# Changes to a minibinder against an Smr domain-containing protein

The target was an Smr domain-containing protein from Mesangiospermae.

Target sequence: MSCIFDSLILLVGMLMERCTWQARQAYLIGNKALAKELSIKGQAYNSQMKAAHEKAREAIYRQRNPGSLQRGSDRLIDLHGLHVSEAIHILKVELGSLRGMARASGERMQVMVCVGTGHHTKGSRTARLPIAVEQFLLDEGLHYTQPQPGLLRVAVY

Starting binder sequence: NPRSPLERAFEKAIAQLLRELRAGGALSAEDAARLIRMVDAGEIESARDAFDAITEAAPGQMLPIDEVTVPFTVRFMTDPDYRRRVLQ

Here is the predicted structure of the unmutated complex.
């Protein structure tokens, strides 16, 4: 599913590059009104596509983690199979929310993070994901253990 | 050489985009039908193929990127019911 989205995003990106080229051609022949119009369309495209990509990423996460907004229970954040940048963005949002709750309650919280093992693919984004998540947790100063391969237990405070 | 489910899904998404471009006035009915036949024949397998076909059909036209192309793509990516209908 996400590779279809990547293909559509690539197509729209190429069409936007053509729009930028058309804007330059319009400017060079002196049609500054058309050049401005095409430039504005390109800027609107960038904003809309960034928002859409964020929404699609959130929707995929919600489908995999239907209980992620429920607090105080055994929590699982399932990131396996996501691109590293998508996974880290989600993790920032979810752990930030959990950190706020932990600080408001005065209690440490624990959450399980599924990163997968990369066992089936060499050099894949799945193989890179566990490393990137562990590095992110270290950078944030969060303690974690690994009770089983591909699964991290993170202390949030 | 049967087409994979993923190739069929991409082809259905492109066919729907072509119908949206026709409805929005960026492609004539004749050009849209021709391009859809290319999709059905498996001649449009990638984003590059789709780009080449669309821009060749409308070489001097300003494509409605913000009015048609982006809204279609956003809806396809973010609305699972719409996506399911397109991919049926």
């Amino acid at each position: 599913m996400s590779c279809i989205f990547d293909s559509l995003i690539l197509l729209v990106g190429m069409l936007m590059e053509r729009c930028t080229w058309q804007a330059r051609q319009a400017y060079l022949i002196g049609n500054k009104a058309l050049a401005k119009e095409l430039s504005i369309k390109g800027q609107a495209y960038n904003s809309q596509m960034k928002a859409a990509h964020e929404k699609a990423r959130e929707a995929i996460y919600r489908q995999r983690n239907p209980g992620s907004l429920q607090r105080g229970s055994d929590r699982l954040i399932d990131l396996h199979g996501l691109h590293v940048s998508e996974a880290i963005h989600i993790l920032k949002v979810e752990l930030g929310s959990l950190r706020g709750m932990a600080r408001a309650s005065g209690e440490r919280m624990q959450v399980m993070v599924c990163v997968g093992t990369g066992h089936h693919t060499k050099g894949s984004r799945t193989a890179r994901l566990p490393i990137a998540v562990e590095q992110f947790l270290l950078d944030e100063g969060l303690h974690y253990t690994q009770p089983q391969p591909g699964l991290l237990r993170v202390a949030v405070y | 050489n049967p087409r994979s489910p993923l190739e069929r899904a991409f082809e259905k998404a492109i066919a729907q985009l072509l119908r949206e471009l026709r409805a929005g006035g960026a492609l004539s009915a004749e050009d849209a039908a021709r391009l859809i036949r290319m999709v059905d024949a498996g001649e449009i397998e990638s984003a590059r193929d789709a780009f080449d076909a669309i821009t060749e059909a409308a070489p001097g036209q300003m494509l409605p990127i913000d009015e048609v192309t982006v809204p279609f793509t956003v809806r396809f990516m973010t609305d699972p019911d719409y996506r399911r209908r397109v991919l049926q």

All structures and binding outcomes here were predicted computationally, and none was measured in an experiment.

Round 1. The binder changes A13M, in helix 1, and D66L, in helix 4, together gave a far better predicted binder, which became the baseline. Ala13 had touched the target's Leu8, and the longer methionine reached Ile4 too. Asp66 had formed a salt bridge with the target's Lys41, whereas leucine settled against its Leu15, Cys19 and Tyr45. Burying more nonpolar surface probably outweighed the lost charge pair, though the credit could not be divided between the changes.

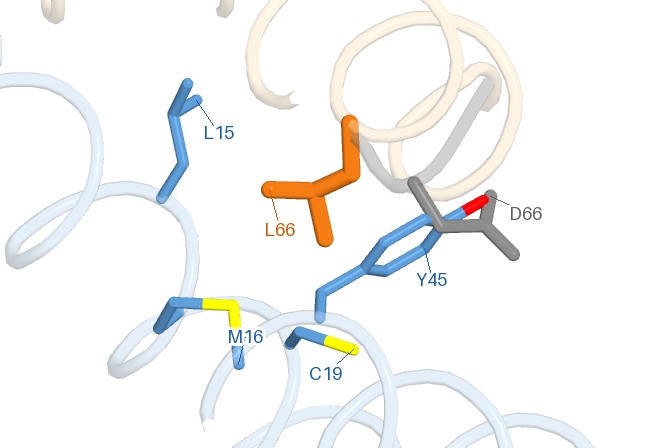
D66L, with the old binder laid onto the new pose, the old side chain in gray, the new one in orange, and target Leu15, Met16, Cys19 and Tyr45 in blue. Only one of the repeated predictions is pictured each time, with dashes for its possible hydrogen bonds; the text follows the consensus of the predictions, so the two can differ.

Round 2. With L66F, predicted affinity decreased sharply, and leucine was kept. The phenylalanine still met the target's Leu15, Cys19 and Tyr45 and added Met16, while the binder's Ala50 lost its contact with target Leu11. The rigid ring may have been too bulky for this site, disturbing the fit elsewhere. Touching more residues does not necessarily mean fitting them better.

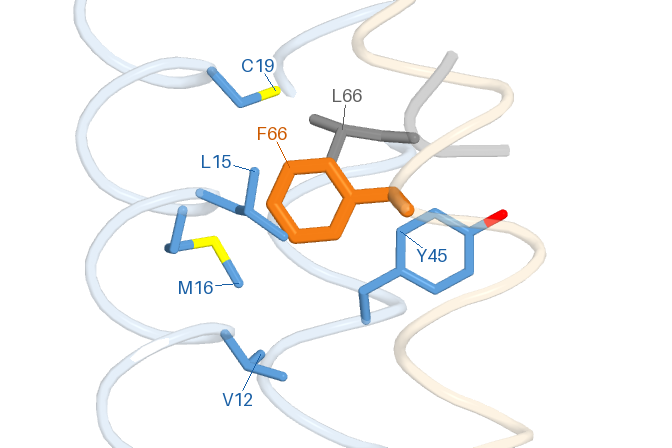
L66F beside target Val12, Leu15, Met16, Cys19 and Tyr45.

Round 3. Pairing E67R in helix 4 with R83K in helix 5 left predicted affinity about the same, and neither was kept. Binder residue 67 only grazed the target's Tyr45, whichever charge it carried. The binder's Lys83 stayed against target Phe5 but lacked arginine's contact with Met1. Both positions seemed peripheral to the interface.

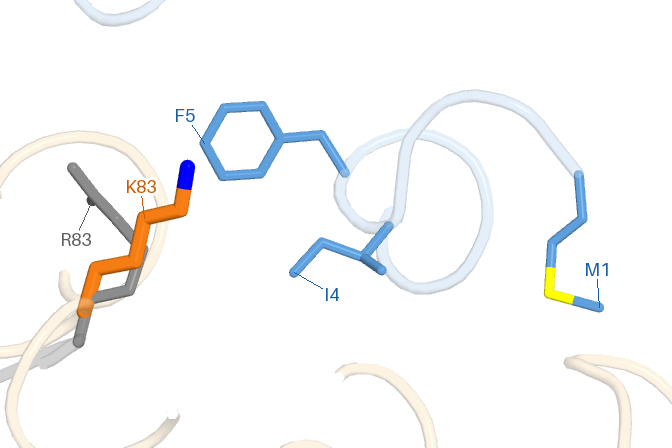
R83K with target Met1, Ile4 and Phe5.

Round 4. F10L, in helix 1, came out behind in the prediction and was dropped. The binder's Phe10 had rested against target Ser7, which the smaller leucine scarcely reached. The binder's Ala47, in helix 3, also lost its contacts with target Ser7, Leu10 and Leu11, so the ring may have helped seat both helices. A new salt bridge from binder Asp52 and a hydrogen bond from Thr55, both to target Arg18, apparently did not compensate.

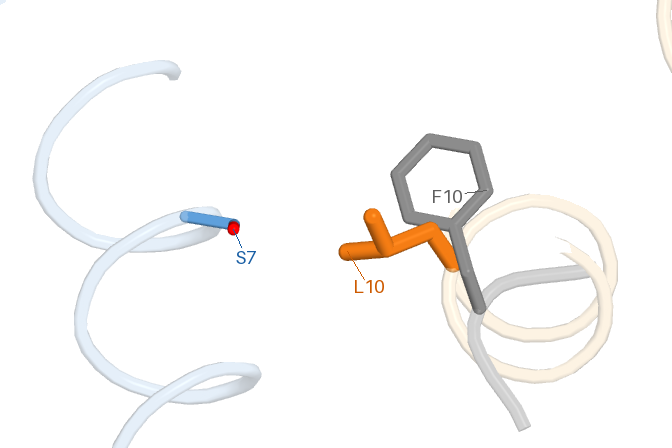
F10L next to target Ser7.

Round 5. F72W, in helix 4, finished roughly level with the baseline in the prediction and was not retained. Tryptophan lay against the target's Leu8, just as phenylalanine had. The larger ring found no further partner, which suggested that extra bulk had little to offer here.

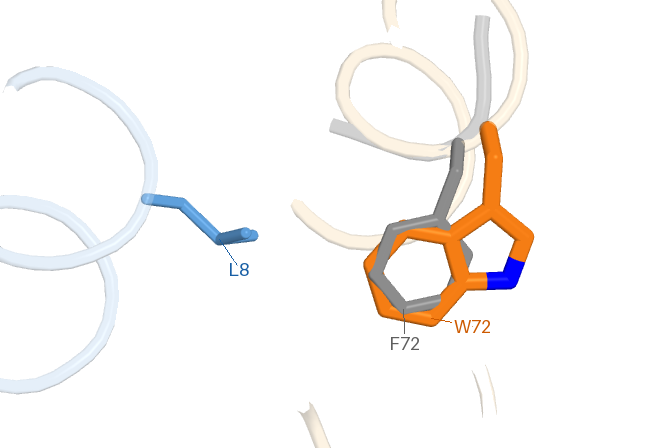
F72W alongside target Leu8.

Round 6. R83Q made no appreciable difference to predicted affinity, so the baseline stood. Glutamine kept the contact with target Phe5 and lost the one with Met1, as lysine had in round 3. Because glutamine is neutral, a positive charge appeared unnecessary at this position.

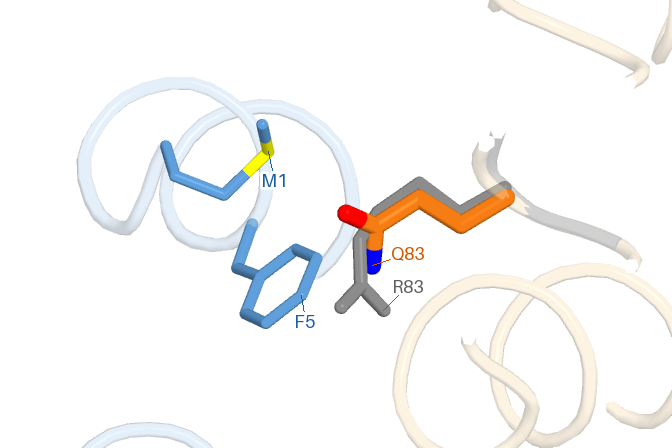
R83Q near target Met1 and Phe5.

Round 7. With Q61N, in the loop before helix 4, predicted affinity increased, and this design became the baseline. The binder's Gln61 had made no consistent contact, whereas asparagine, shorter by one methylene, lay against target Leu38. The backbones of binder Gly60 and Met62 also gained hydrogen bonds to target Gln22. Asparagine readily adopts turn geometries, so the benefit may have come from reshaping the loop to present its backbone to the target.

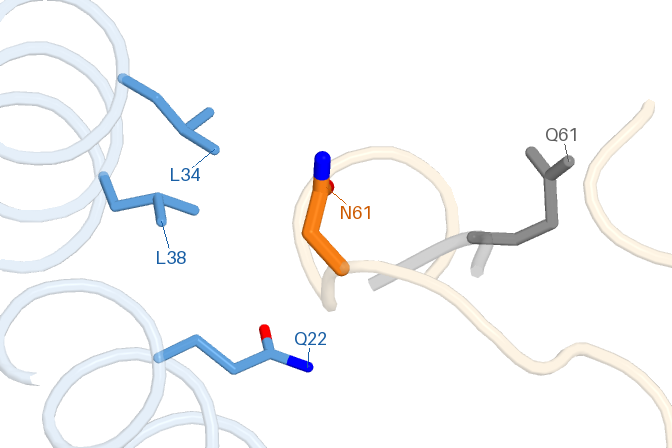
Q61N with target Gln22, Leu34 and Leu38, the old binder laid onto the new pose.

Round 8. R83Y gave about as good a predicted binder as the new baseline and was set aside. In that baseline, the binder's Arg83 touched only target Phe5, and tyrosine added Met1. Reaching the very end of the target chain, where residues are often mobile, seemed to be worth little.

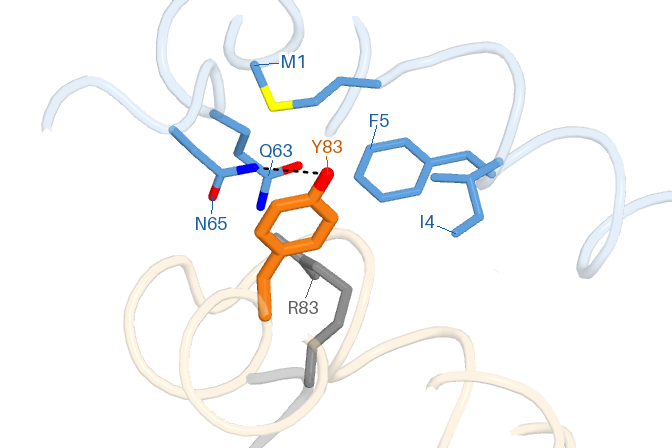
R83Y with target Met1, Ile4, Phe5, Gln63 and Asn65.

Round 9. F51D in helix 3, combined with L66V, came out far behind in the prediction, and both were discarded. The binder's Phe51 had spanned target Leu11, Met14, Leu15 and Arg18. Aspartate formed a salt bridge with that arginine but gave up the leucines. Valine kept the target neighbors that binder Leu66 had in this baseline: Leu15, Met16, Cys19 and Tyr45. The binder's loop lost its hydrogen bonds to target Gln22 and its contact with Leu38. A charge beside a nonpolar patch and a looser fit from valine were both plausible costs, but they could not be separated.

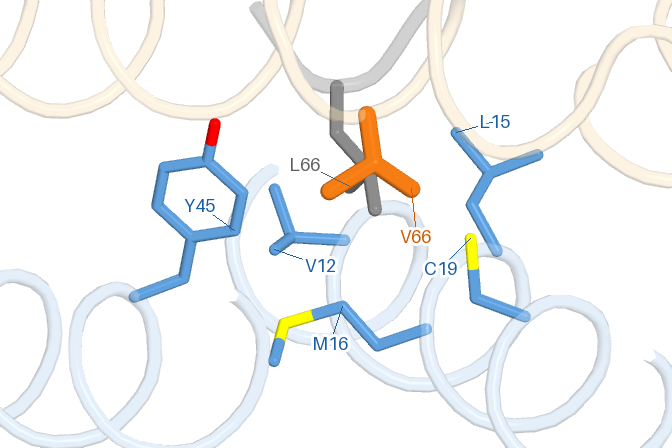
L66V among target Val12, Leu15, Met16, Cys19 and Tyr45.

Round 10. L63Q, early in helix 4, produced a poorer predicted binder and was not kept. Leucine had lain against the target's Glu37, Leu38 and Lys41. Glutamine hydrogen-bonded to Glu37 and stayed near Lys41, but neither it nor the binder's Asn61 now touched target Leu38. An exposed hydrogen bond competes with water, so it probably could not repay the lost nonpolar contact.

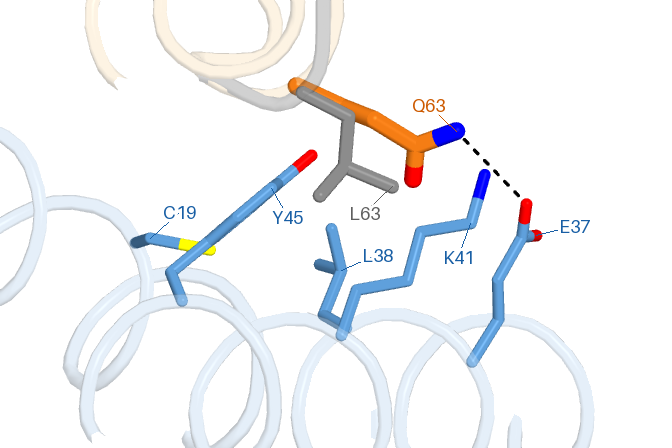
L63Q beside target Cys19, Glu37, Leu38, Lys41 and Tyr45.

Round 11. After M77L, late in helix 4, predicted affinity was essentially unchanged, and methionine stayed. Leucine held on to the target's Phe5 and Ile9 but no longer reached Ala52, while binder Ala9 and Leu87 gained contacts with target Ile4. Either hydrophobic side chain seemed adequate for this patch.

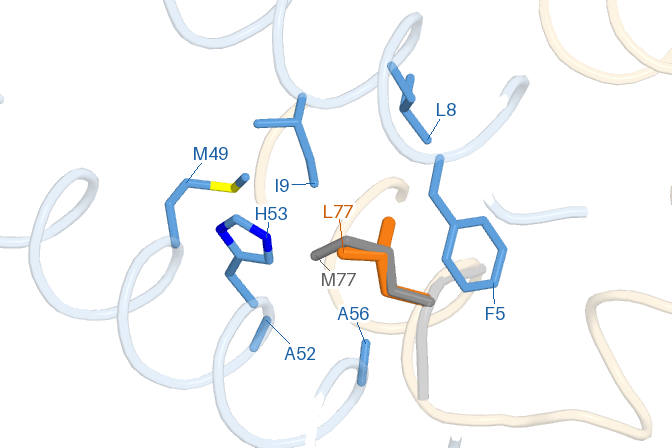
M77L with target Phe5, Leu8, Ile9, Met49, Ala52, His53 and Ala56.

Round 12. M13Y and F51W together roughly tied with the baseline in the prediction, and neither was carried forward. Tyrosine kept target Leu8 but lost Ile4. Tryptophan retained target Met14, Leu15 and Arg18, lost Leu11, and hydrogen-bonded to the backbone of Met14. Larger aromatics appeared to be tolerated, although a gain at one site could have hidden a loss at the other. The binder's Asn61 also left target Leu38, hinting that this contact was dispensable.

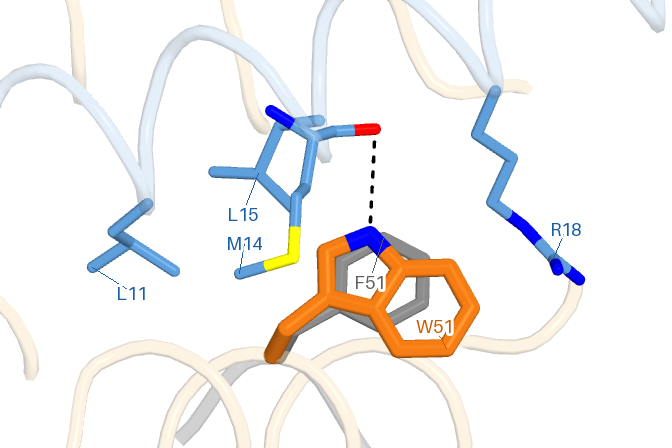
F51W alongside target Leu11, Met14, Leu15 and Arg18.

Round 13. R83K, this time alone, left predicted affinity about where it was, and the baseline remained. Lysine touched the target's Phe5 as arginine did. Together with the glutamine and tyrosine results, this pointed to a position largely indifferent to side-chain chemistry.

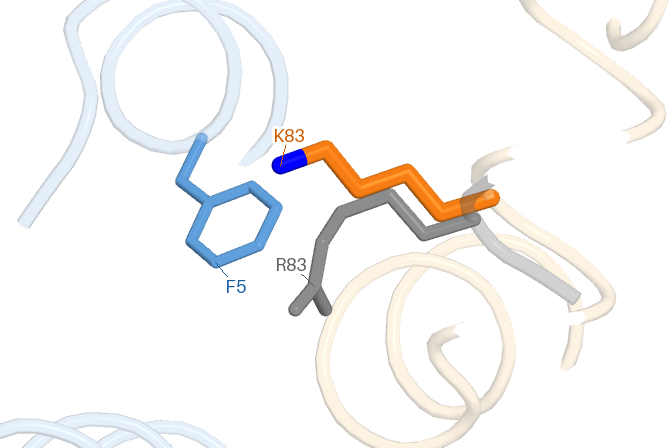
R83K next to target Phe5.

Round 14. The design with L66V and V74S, both in helix 4, was expected to be a much weaker binder and was rejected. The binder's Val66 again kept leucine's target neighbors, while Ser74 only brushed target Ala52, against which valine had rested. Binder Gly60 lost its hydrogen bond to target Gln22, and binder Asn61 parted from target Leu38. Sharing L66V with round 9 cast suspicion on valine, which is shorter than leucine and less favorable in helices. It was never tried alone, however, and the polar serine may also have contributed.

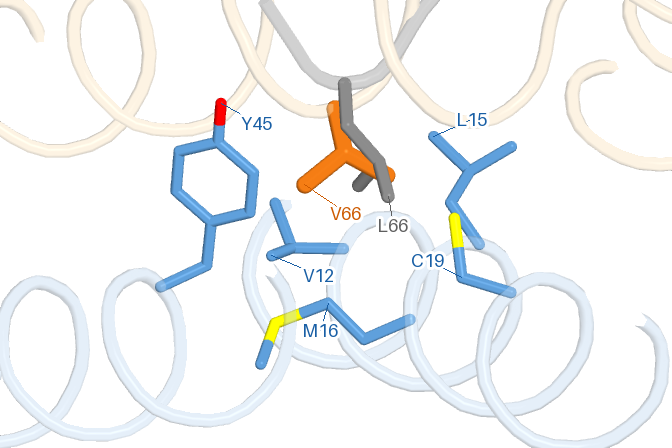
L66V with target Val12, Leu15, Met16, Cys19 and Tyr45.

Round 15. F72M came out about even in the prediction and was not adopted. Phenylalanine had touched the target's Leu8, whereas methionine had no lasting contact with the target. As neither enlarging nor removing the ring mattered much, it probably contributed little, perhaps because binder Met13, Thr73 and Phe76 also covered that leucine.

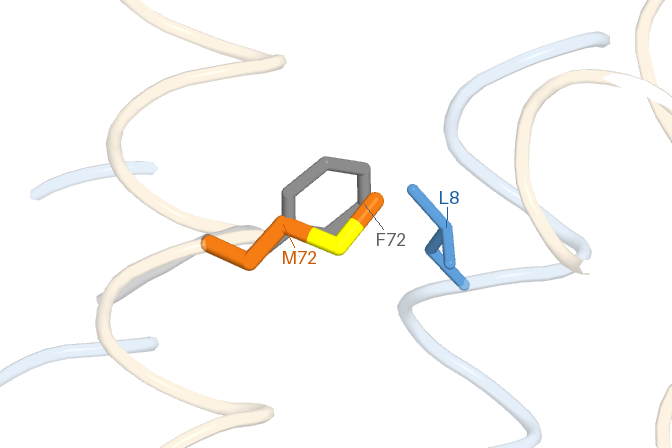
F72M and target Leu8.

Round 16. With E67D and F76I, both in helix 4, predicted affinity held roughly steady, and the baseline was kept. Aspartate hydrogen-bonded to the target's Tyr45, which glutamate had only skimmed. Isoleucine preserved phenylalanine's contacts with target Phe5 and Leu8 but lost Ile4, which the binder's Leu6 picked up. The changes may each have been neutral, or they may have offset one another.

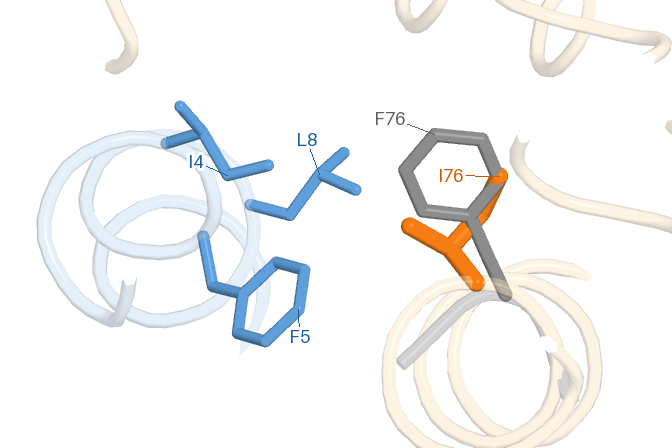
F76I beside target Ile4, Phe5 and Leu8.

Round 17. For S28T, in a loop, together with L63P, predicted affinity was far lower, and both were dropped. Binder residue 28 had no regular target partner as either serine or threonine. Proline kept target Leu38 and Lys41 but lost Glu37, and the binder's Asn61 slipped off target Leu38. Proline restricts the backbone and lacks an amide hydrogen, so it may have distorted the junction between helix 4 and the preceding loop. That made it the likelier cause, though it was not tested separately.

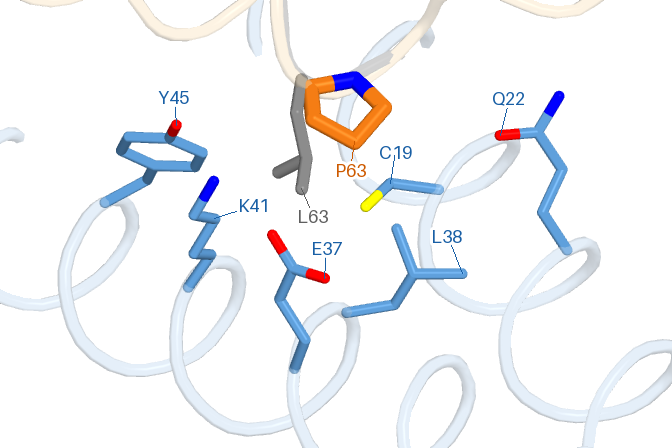
L63P with target Cys19, Gln22, Glu37, Leu38, Lys41 and Tyr45.

Round 18. M13I was expected to bind about as strongly as the baseline, which stayed in place. Isoleucine touched the target's Ile4 and Leu8, as methionine had. This nonpolar patch seemed to accept a branched side chain as readily as a flexible, unbranched one.

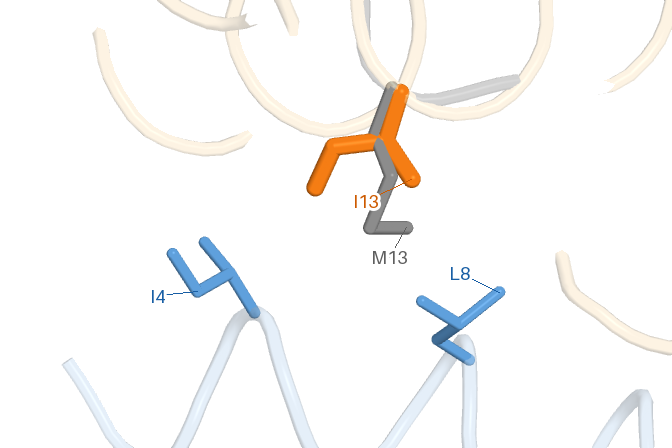
M13I with target Ile4 and Leu8, the old binder laid onto the new pose.

The best design overall was the baseline set in round 7, carrying A13M, Q61N and D66L. It was a far better predicted binder than the starting design, and its interface was modeled with confidence.

Final binder sequence: NPRSPLERAFEKMIAQLLRELRAGGALSAEDAARLIRMVDAGEIESARDAFDAITEAAPGNMLPILEVTVPFTVRFMTDPDYRRRVLQ

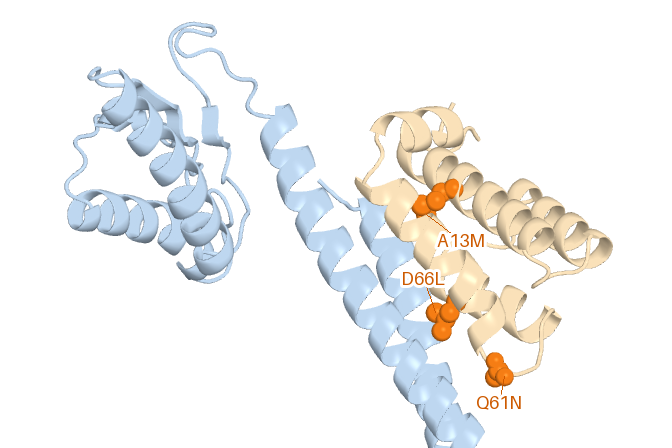
The whole final complex, with the target in pale blue, the binder in pale orange, and side chains that differ from the start as orange spheres.

Taken together, the predictions favored a binder that covered the target's nonpolar helical surface with hydrophobic side chains of suitable size. Along binder helix 4, they favored leucine at position 66, against target Leu15, Met16, Cys19 and Tyr45, and leucine at 63, against target Glu37, Leu38 and Lys41. The better designs also had phenylalanine at binder position 10, over target Ser7, and an aromatic ring at 51, over target Met14, Leu15 and Arg18. Asparagine was preferred to glutamine at binder position 61, probably because it helped the loop backbone hydrogen-bond to target Gln22.

There was more freedom around the target's Ile4, Phe5, Leu8 and Ile9, where binder positions 13, 72, 76 and 77 accepted other sizable, largely nonpolar side chains. Binder positions 67 and 83 tolerated even a change of charge. The predictions argued against phenylalanine at binder position 66, leucine at 10 and glutamine at 63 and, on the less certain evidence of paired changes, against valine at 66, proline at 63, aspartate at 51 and serine at 74. In general, they favored keeping well-fitted nonpolar contacts over trading them for a new salt bridge or side-chain hydrogen bond.